The target is the HARP domain of the *Caenorhabditis elegans* SWI/SNF-related matrix-associated actin-dependent regulator of chromatin subfamily A-like protein 1 homolog.

Target sequence, whose residues carry no prefix: PTSLIKPTIGVKLKLDIGDRIKIEFYPFHSAVIDLIKQVPSRNYDPAKRSWTVASSDHITISNILKNATAVKVELEPLP

Starting antibody Fv, numbered sequentially along its heavy (H:) and light (L:) chains: VH: QVQLQQSGPRLVRPSQTLSLTCAISGDSLSSRRVDWSWIRQSPSRGLEWLGRTFVYGSPYNDYAVSVKSRITVNPDTSRNQFTLQLNSVTPEDTALYYCARAYKGGRGIEFDYWGQGTLVTVSS VL: QSALTQPASVSGSPGQSITISCTGTSSDIGDYNGFSWYQQHPDKAPKVLLYDVSQRASGVSSRFSGSKSGNTASLTISGLQAEDQADYHCSSLTKGNLLVFGGGTKLTVL

Predicted starting complex, target first:
Amino acid sequence: PTSLIKPTIGVKLKLDIGDRIKIEFYPFHSAVIDLIKQVPSRNYDPAKRSWTVASSDHITISNILKNATAVKVELEPLP
Amino acid sequence: QVQLQQSGPRLVRPSQTLSLTCAISGDSLSSRRVDWSWIRQSPSRGLEWLGRTFVYGSPYNDYAVSVKSRITVNPDTSRNQFTLQLNSVTPEDTALYYCARAYKGGRGIEFDYWGQGTLVTVSS
Amino acid sequence: QSALTQPASVSGSPGQSITISCTGTSSDIGDYNGFSWYQQHPDKAPKVLLYDVSQRASGVSSRFSGSKSGNTASLTISGLQAEDQADYHCSSLTKGNLLVFGGGTKLTVL
Repeated sequence: PTSLIKPTIGVKLKLDIGDRIKIEFYPFHSAVIDLIKQVPSRNYDPAKRSWTVASSDHITISNILKNATAVKVELEPLP
Repeated sequence: QVQLQQSGPRLVRPSQTLSLTCAISGDSLSSRRVDWSWIRQSPSRGLEWLGRTFVYGSPYNDYAVSVKSRITVNPDTSRNQFTLQLNSVTPEDTALYYCARAYKGGRGIEFDYWGQGTLVTVSS
Repeated sequence: QSALTQPASVSGSPGQSITISCTGTSSDIGDYNGFSWYQQHPDKAPKVLLYDVSQRASGVSSRFSGSKSGNTASLTISGLQAEDQADYHCSSLTKGNLLVFGGGTKLTVL
């Protein structure tokens, strides 16, 4: 019965150095990576284990996350 | 230091429920950077991920398709442990069962701490 | 069958380098660069060696390195030592948030 309920992923956006936005999400889910990869400015830093996008794509990434269909996203926007 | 200590019976009859417990020390079951999995190993199938539990914030469980109809993973935050229940077992469920911590990477998952393993035999 | 294909066995001599491959059965496996490698000695639990294709876990010798080309991840062990004799398992994230393991490779050091 719970298979119809999409998992809820908490996503937090934070300002990062170099005019970037850091994207944190919990729990881990590949659907969030699929969403991030729609933004051409995305980057992954393996040392920090983190995803970023350019600050100029703030509205783009926010809209993509809000409109997610494979998972339910609870978005904590930039402060 | 993170340690995962397994317990549970090693012999289970066909059609019964296999139940195993994984007790965690050195970390919290509700830690947001990790989730907690059951994995089994047999000569015929190698390592096989069965399911996971994530309990930070909005709790979430996820199960492998092959066992989804028969498996439950139950977190118990008060005891800092999680259990595997696998219903309606057959001899094909005979395997060495591990619990493991999955450290969350930004684009992948690695199992960085494992329990000691429990060989469970399903036999009449 | 496993969604990740590894050779059943590989052998090498002390001091040599060997490579173990891990190939996804679908191109979707390679999209995430989430390949991990585990070493397992007899009667022991697996121990993570590499994550994110090429990142070494804490305490892992630089003799272990990883790479990926398309759907195939590779673990390379240089300067083989007797203690490297073990089973090696790859894992990956797949589309749909599934975790899969390869069938394992037995490395014999002769």

All structures and outcomes here are computed rather than measured, and real binding may differ.

## Design 1: L:Y32E

Does L:Y32E make the starting antibody a better or a worse binder? A worse one, by prediction. In CDR-L1, the tyrosine lies against helix residues S30, I33 and D34 and hydrogen-bonds to D34. Glutamate touches I33, K37 and W51 but loses that bond. An acid probably makes a poor neighbour for D34.

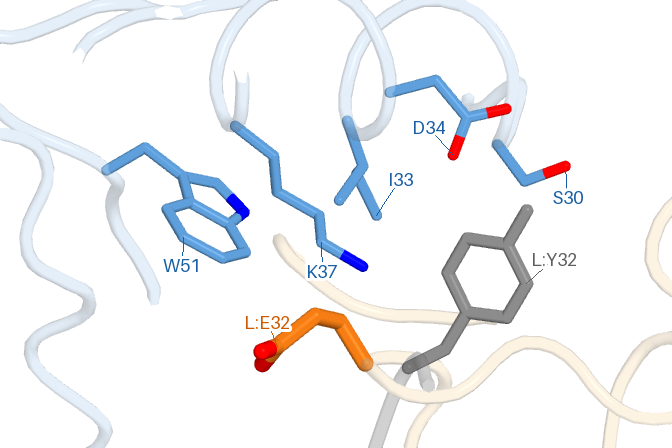
L:Y32E near S30, I33, D34, K37 and W51, with the old side chain gray, the new one orange and target residues blue. These views use one predicted model apiece and draw its polar contacts as dashes; the discussion ignores those that don't recur across predictions.

## Design 2: H:R107M

Does H:R107M weaken binding? No, predicted binding is about the same, and arginine stays. Both side chains rest against Y44 and W51 from CDR-H3, suggesting that these rings need a long hydrocarbon segment more than a positive charge.

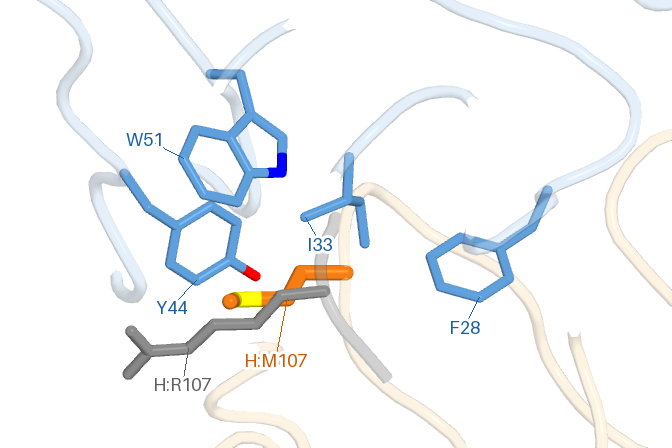
H:R107M beside F28, I33, Y44 and W51.

## Design 3: H:R33N

Is the H:R33N version better than the parent sequence, the best design so far? Yes, it is predicted to bind better and becomes the parent sequence. The CDR-H1 arginine only grazes Y26, and asparagine makes no lasting target contact, so the contacts leave the gain unexplained.

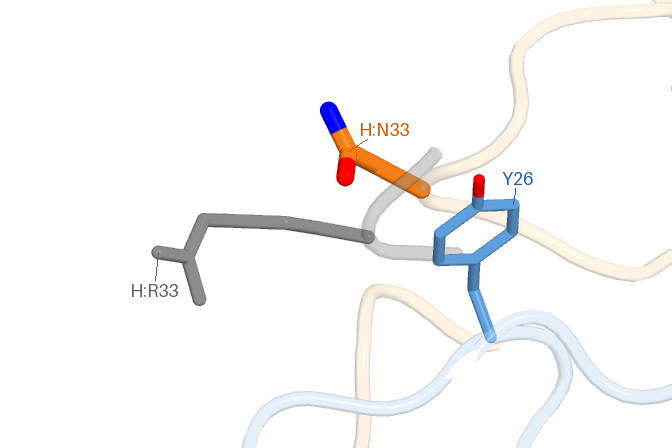
H:R33N near Y26.

## Design 4: H:R32T

What happens to affinity when H:R32T is introduced? Predicted affinity probably falls, so arginine stays. Threonine keeps this CDR-H1 position against Y26 but loses the hydrogen bond to it, perhaps because its hydroxyl cannot reach as far.

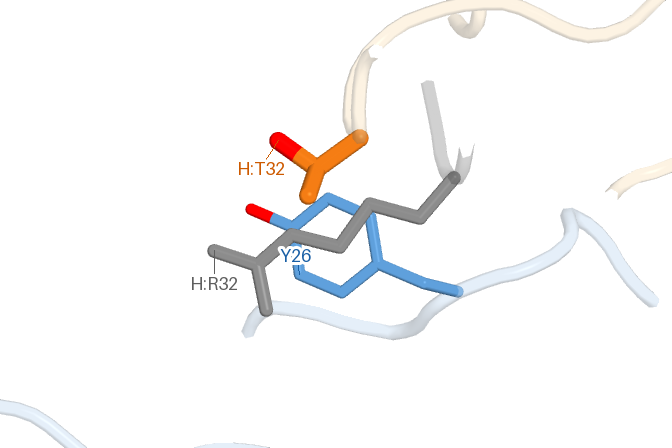
H:R32T beside Y26.

## Design 5: H:K104Q

Does the H:K104Q variant hold the target as well as before? Yes, and even better in the model, so it is carried forward. The CDR-H3 lysine bonds to R49 through its own backbone. Glutamine instead nestles against P27 and F28 and hydrogen-bonds to the F28 backbone, so a neutral amide seems to suit this target loop. Nearby, H:N33 gains a hydrogen bond to Y26, and the backbones of H:G106 and R49 pair up.

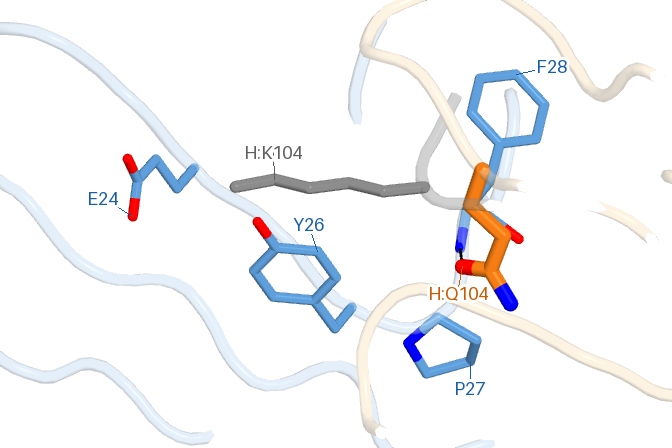
H:K104Q with E24, Y26, P27 and F28.

## Design 6: H:G105W

What is the likely effect of H:G105W? A large predicted loss in binding. This CDR-H3 glycine only skims F28 and R49. Tryptophan contacts R49 and makes a backbone hydrogen bond to Y44, but H:Y103 loses R49, while H:R32 and H:F54 lose their packing with Y26. The bulky ring appears to disturb more than it adds.

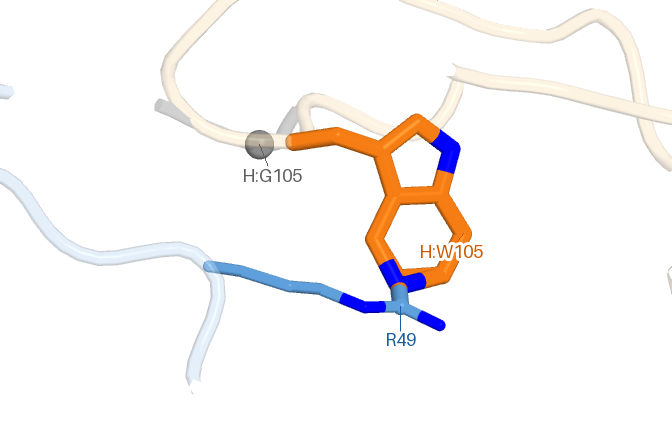
H:G105W beside R49.

## Design 7: L:D52W

Is the binder better or worse with L:D52W? Far worse, the model predicts. The CDR-L2 aspartate hydrogen-bonds to Y44 and forms a salt bridge with R49. Tryptophan trades both for packing against F28 and R49, and the antibody shifts on the target. Lost charge pairing and added bulk may both contribute.

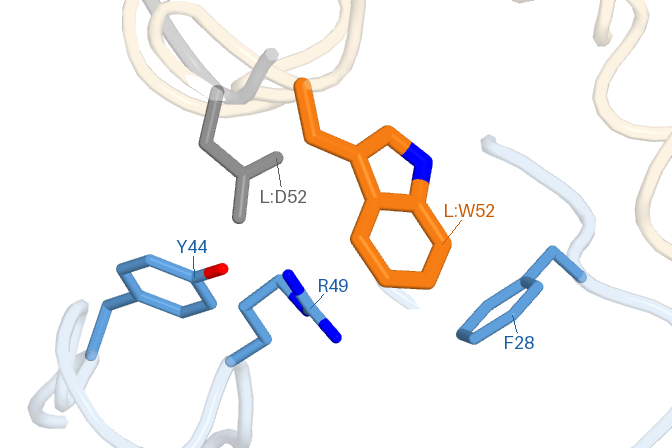
L:D52W with F28, Y44 and R49.

## Design 8: H:Q104E

Does H:Q104E make a weaker binder? Yes, binding is predicted to weaken. Glutamate has nearly the shape of glutamine and keeps its contacts with P27 and F28, but H:N33 loses Y26 and H:Y60 loses P27. The direct contacts do not explain the drop, though partly burying a charge may be costly.

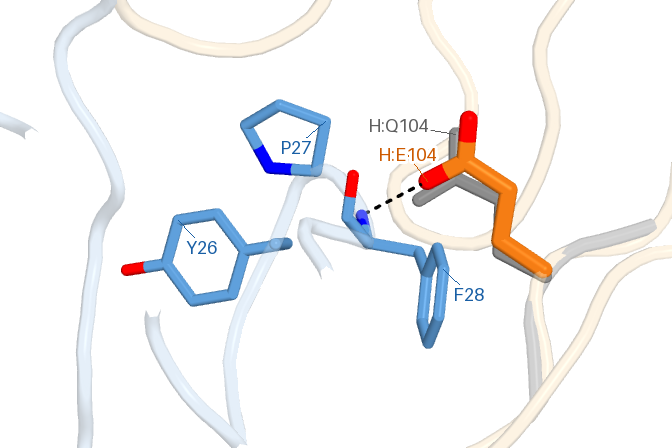
H:Q104E beside Y26, P27 and F28.

## Design 9: H:G106V

Does H:G106V improve on the parent sequence? No, it is predicted to be a far poorer binder. The backbone of this CDR-H3 glycine hydrogen-bonds to R49 and W51. With valine, the model finds no reliable placement for the antibody. The loop may need glycine's small size or unusual backbone freedom.

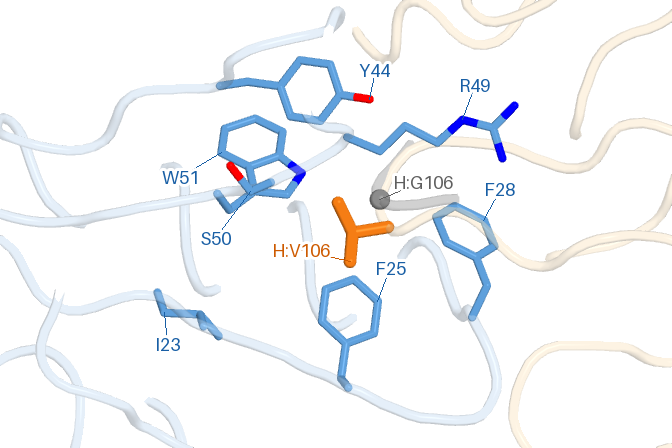
H:G106V among F25, F28, Y44, R49 and W51.

## Design 10: L:N33D

How does affinity respond to L:N33D? Computed affinity holds about steady, and the parent sequence is unchanged. The CDR-L1 asparagine merely brushes F28, S30 and I33, and aspartate has no persistent contact. Such a lightly engaged position apparently tolerates the charge.

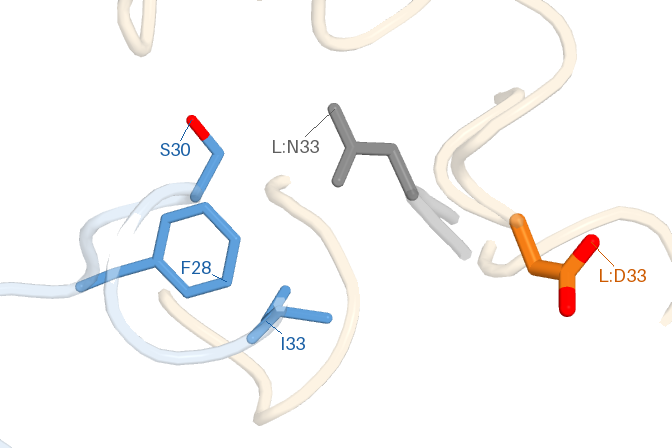
L:N33D near F28, S30 and I33.

## Design 11: H:G108L

Does the antibody hold on as well with H:G108L? No, it is expected to hold on far less well. Like the glycine, leucine makes only glancing contact with F28 and R49, and it also grazes Y44. Meanwhile, H:R32 and H:N33 lose their packing with Y26, and H:Q104 loses P27. A side chain here plausibly reshapes CDR-H3.

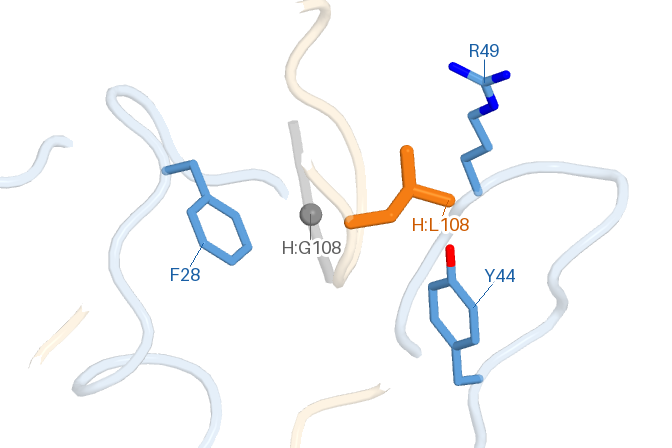
H:G108L with F28, Y44 and R49.

## Design 12: H:G106W

What is H:G106W likely to do? It brings a large loss in modelled binding. Tryptophan leans on R49, but the backbone hydrogen bonds to R49 and W51 disappear and the antibody sits differently. As with valine, there seems to be no room for the side chain in the original arrangement.

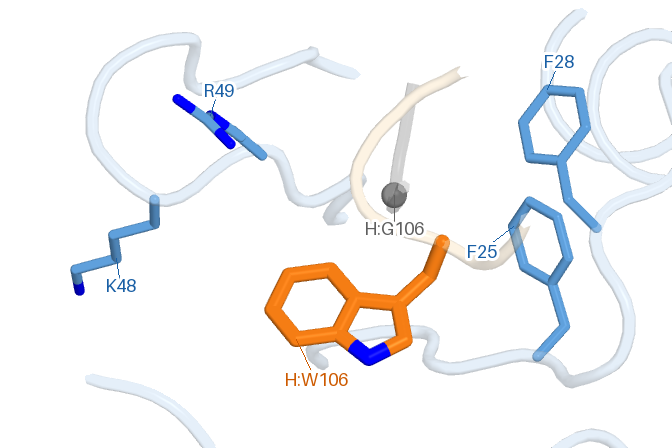
H:G106W near F25, F28, K48 and R49, with the old binder laid onto the new pose.

## Design 13: H:N33I

Does H:N33I give a better or a worse binder? A worse one, by prediction. In the current parent sequence, asparagine both touches Y26 and hydrogen-bonds to it. Isoleucine's side chain cannot form that bond and scarcely meets the ring. Together with the earlier arginine, this suggests a preference for a small polar residue.

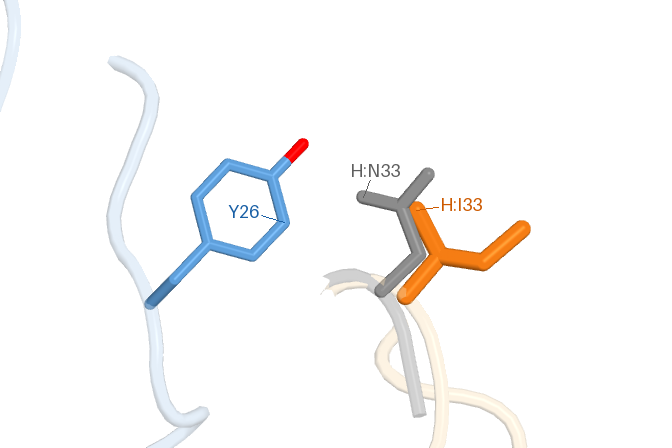
H:N33I beside Y26.

## Design 14: H:Q104N

Is binding weaker with H:Q104N? Yes, in the model it is. Asparagine still touches F28 but loses P27 and the hydrogen bond to the F28 backbone. It offers the same amide on a side chain one carbon shorter, so reach probably matters.

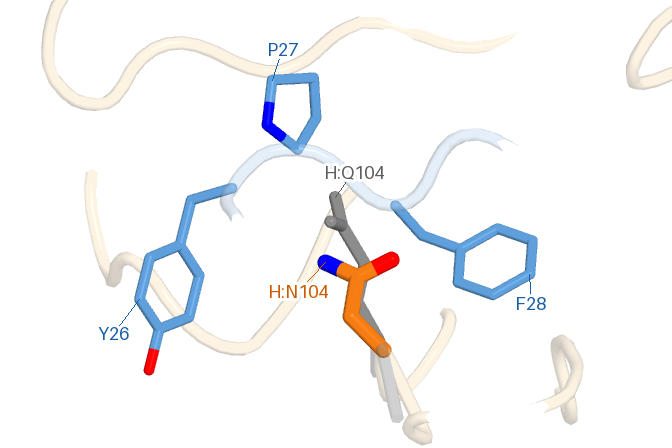
H:Q104N with Y26, P27 and F28.

## Design 15: H:I109Y

Is the H:I109Y version better than the parent sequence? Yes, it is the better predicted binder and is carried forward. Both residues meet F28 from CDR-H3, but an aromatic ring may fit that phenylalanine better. The loop's backbone bonds also rearrange: H:G105 bonds to R49 and H:R107 to Y44, while H:G106 releases R49 and W51. L:D52 loses its hydrogen bond to Y44.

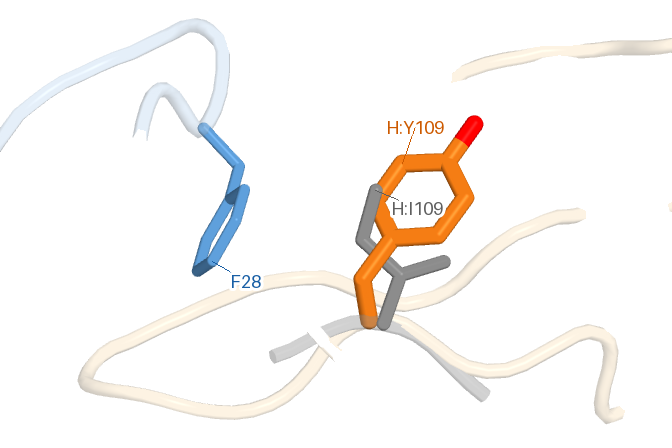
H:I109Y beside F28.

## Design 16: H:V55M

What happens to affinity with H:V55M? Predicted affinity rises, and the substitution joins the parent sequence. The CDR-H2 valine has no stable target contact, and methionine hardly reaches Y26, so the benefit is probably indirect. Neighbouring H:Y56 settles against G10 and Y26, and the H:V34 backbone bonds to Y26 as H:N33 lets go.

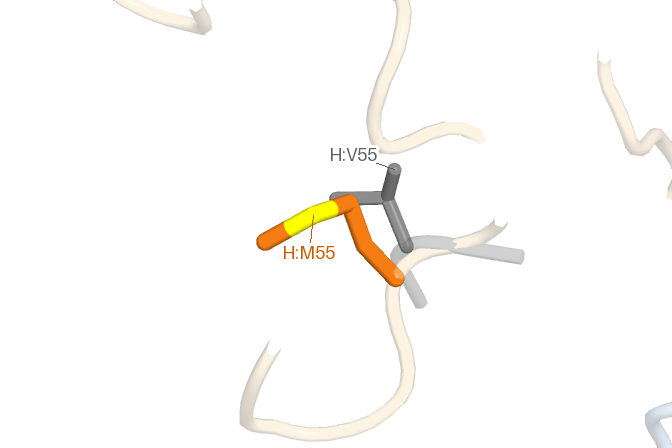
H:V55M, with no target residue close enough to be drawn.

## Design 17: H:G106W

Does the updated parent sequence hold the target as well with H:G106W? No, its predicted grip is far weaker. Glycine now sits only lightly against F25, F28, I33, Y44, R49 and W51, yet tryptophan leaves the model without a trustworthy bound arrangement. Even without its earlier hydrogen bonds, glycine seems necessary, probably because space is tight.

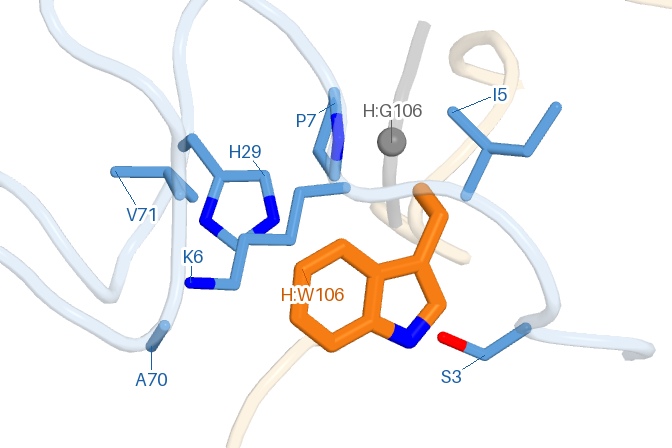
H:G106W near S3, I5, K6, P7, H29, A70 and V71, with the old binder laid onto the new pose.

## What the target asks of a binder

The best design combines H:R33N/H:V55M/H:K104Q/H:I109Y. It is predicted to bind far better than the starting antibody, with a confidently modelled interface.

Its sequence is: VH: QVQLQQSGPRLVRPSQTLSLTCAISGDSLSSRNVDWSWIRQSPSRGLEWLGRTFMYGSPYNDYAVSVKSRITVNPDTSRNQFTLQLNSVTPEDTALYYCARAYQGGRGYEFDYWGQGTLVTVSS VL: QSALTQPASVSGSPGQSITISCTGTSSDIGDYNGFSWYQQHPDKAPKVLLYDVSQRASGVSSRFSGSKSGNTASLTISGLQAEDQADYHCSSLTKGNLLVFGGGTKLTVL

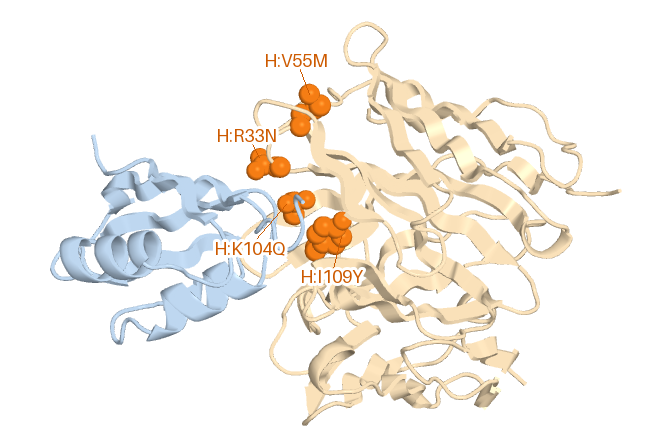
The final complex, with the target pale blue, the binder pale orange and side chains that differ from the start as orange spheres.

The predictions favor a binder that covers Y26, P27 and F28 while engaging Y44, R49 and W51. On the first patch, they favor aromatic rings at H:F54, H:Y56 and H:Y109, and a neutral amide long enough to reach the F28 backbone at H:Q104. Around Y26, they prefer small, polar H:N33, methionine at H:M55 and probably the long side chain of H:R32.

On the second patch, R49 pairs with acidic H:E110 and lies against H:Y103 and L:Y51, while the CDR-H3 backbone bonds to R49 and Y44. H:R107 covers Y44 and W51, a role methionine fills about equally well.

Above all, the predictions favor keeping H:G105, H:G106 and H:G108, where every larger residue tried costs heavily, and avoiding tryptophan in place of L:D52. They also disfavor an acid in place of L:Y32 beside the target helix, and a charged or shortened side chain in place of H:Q104.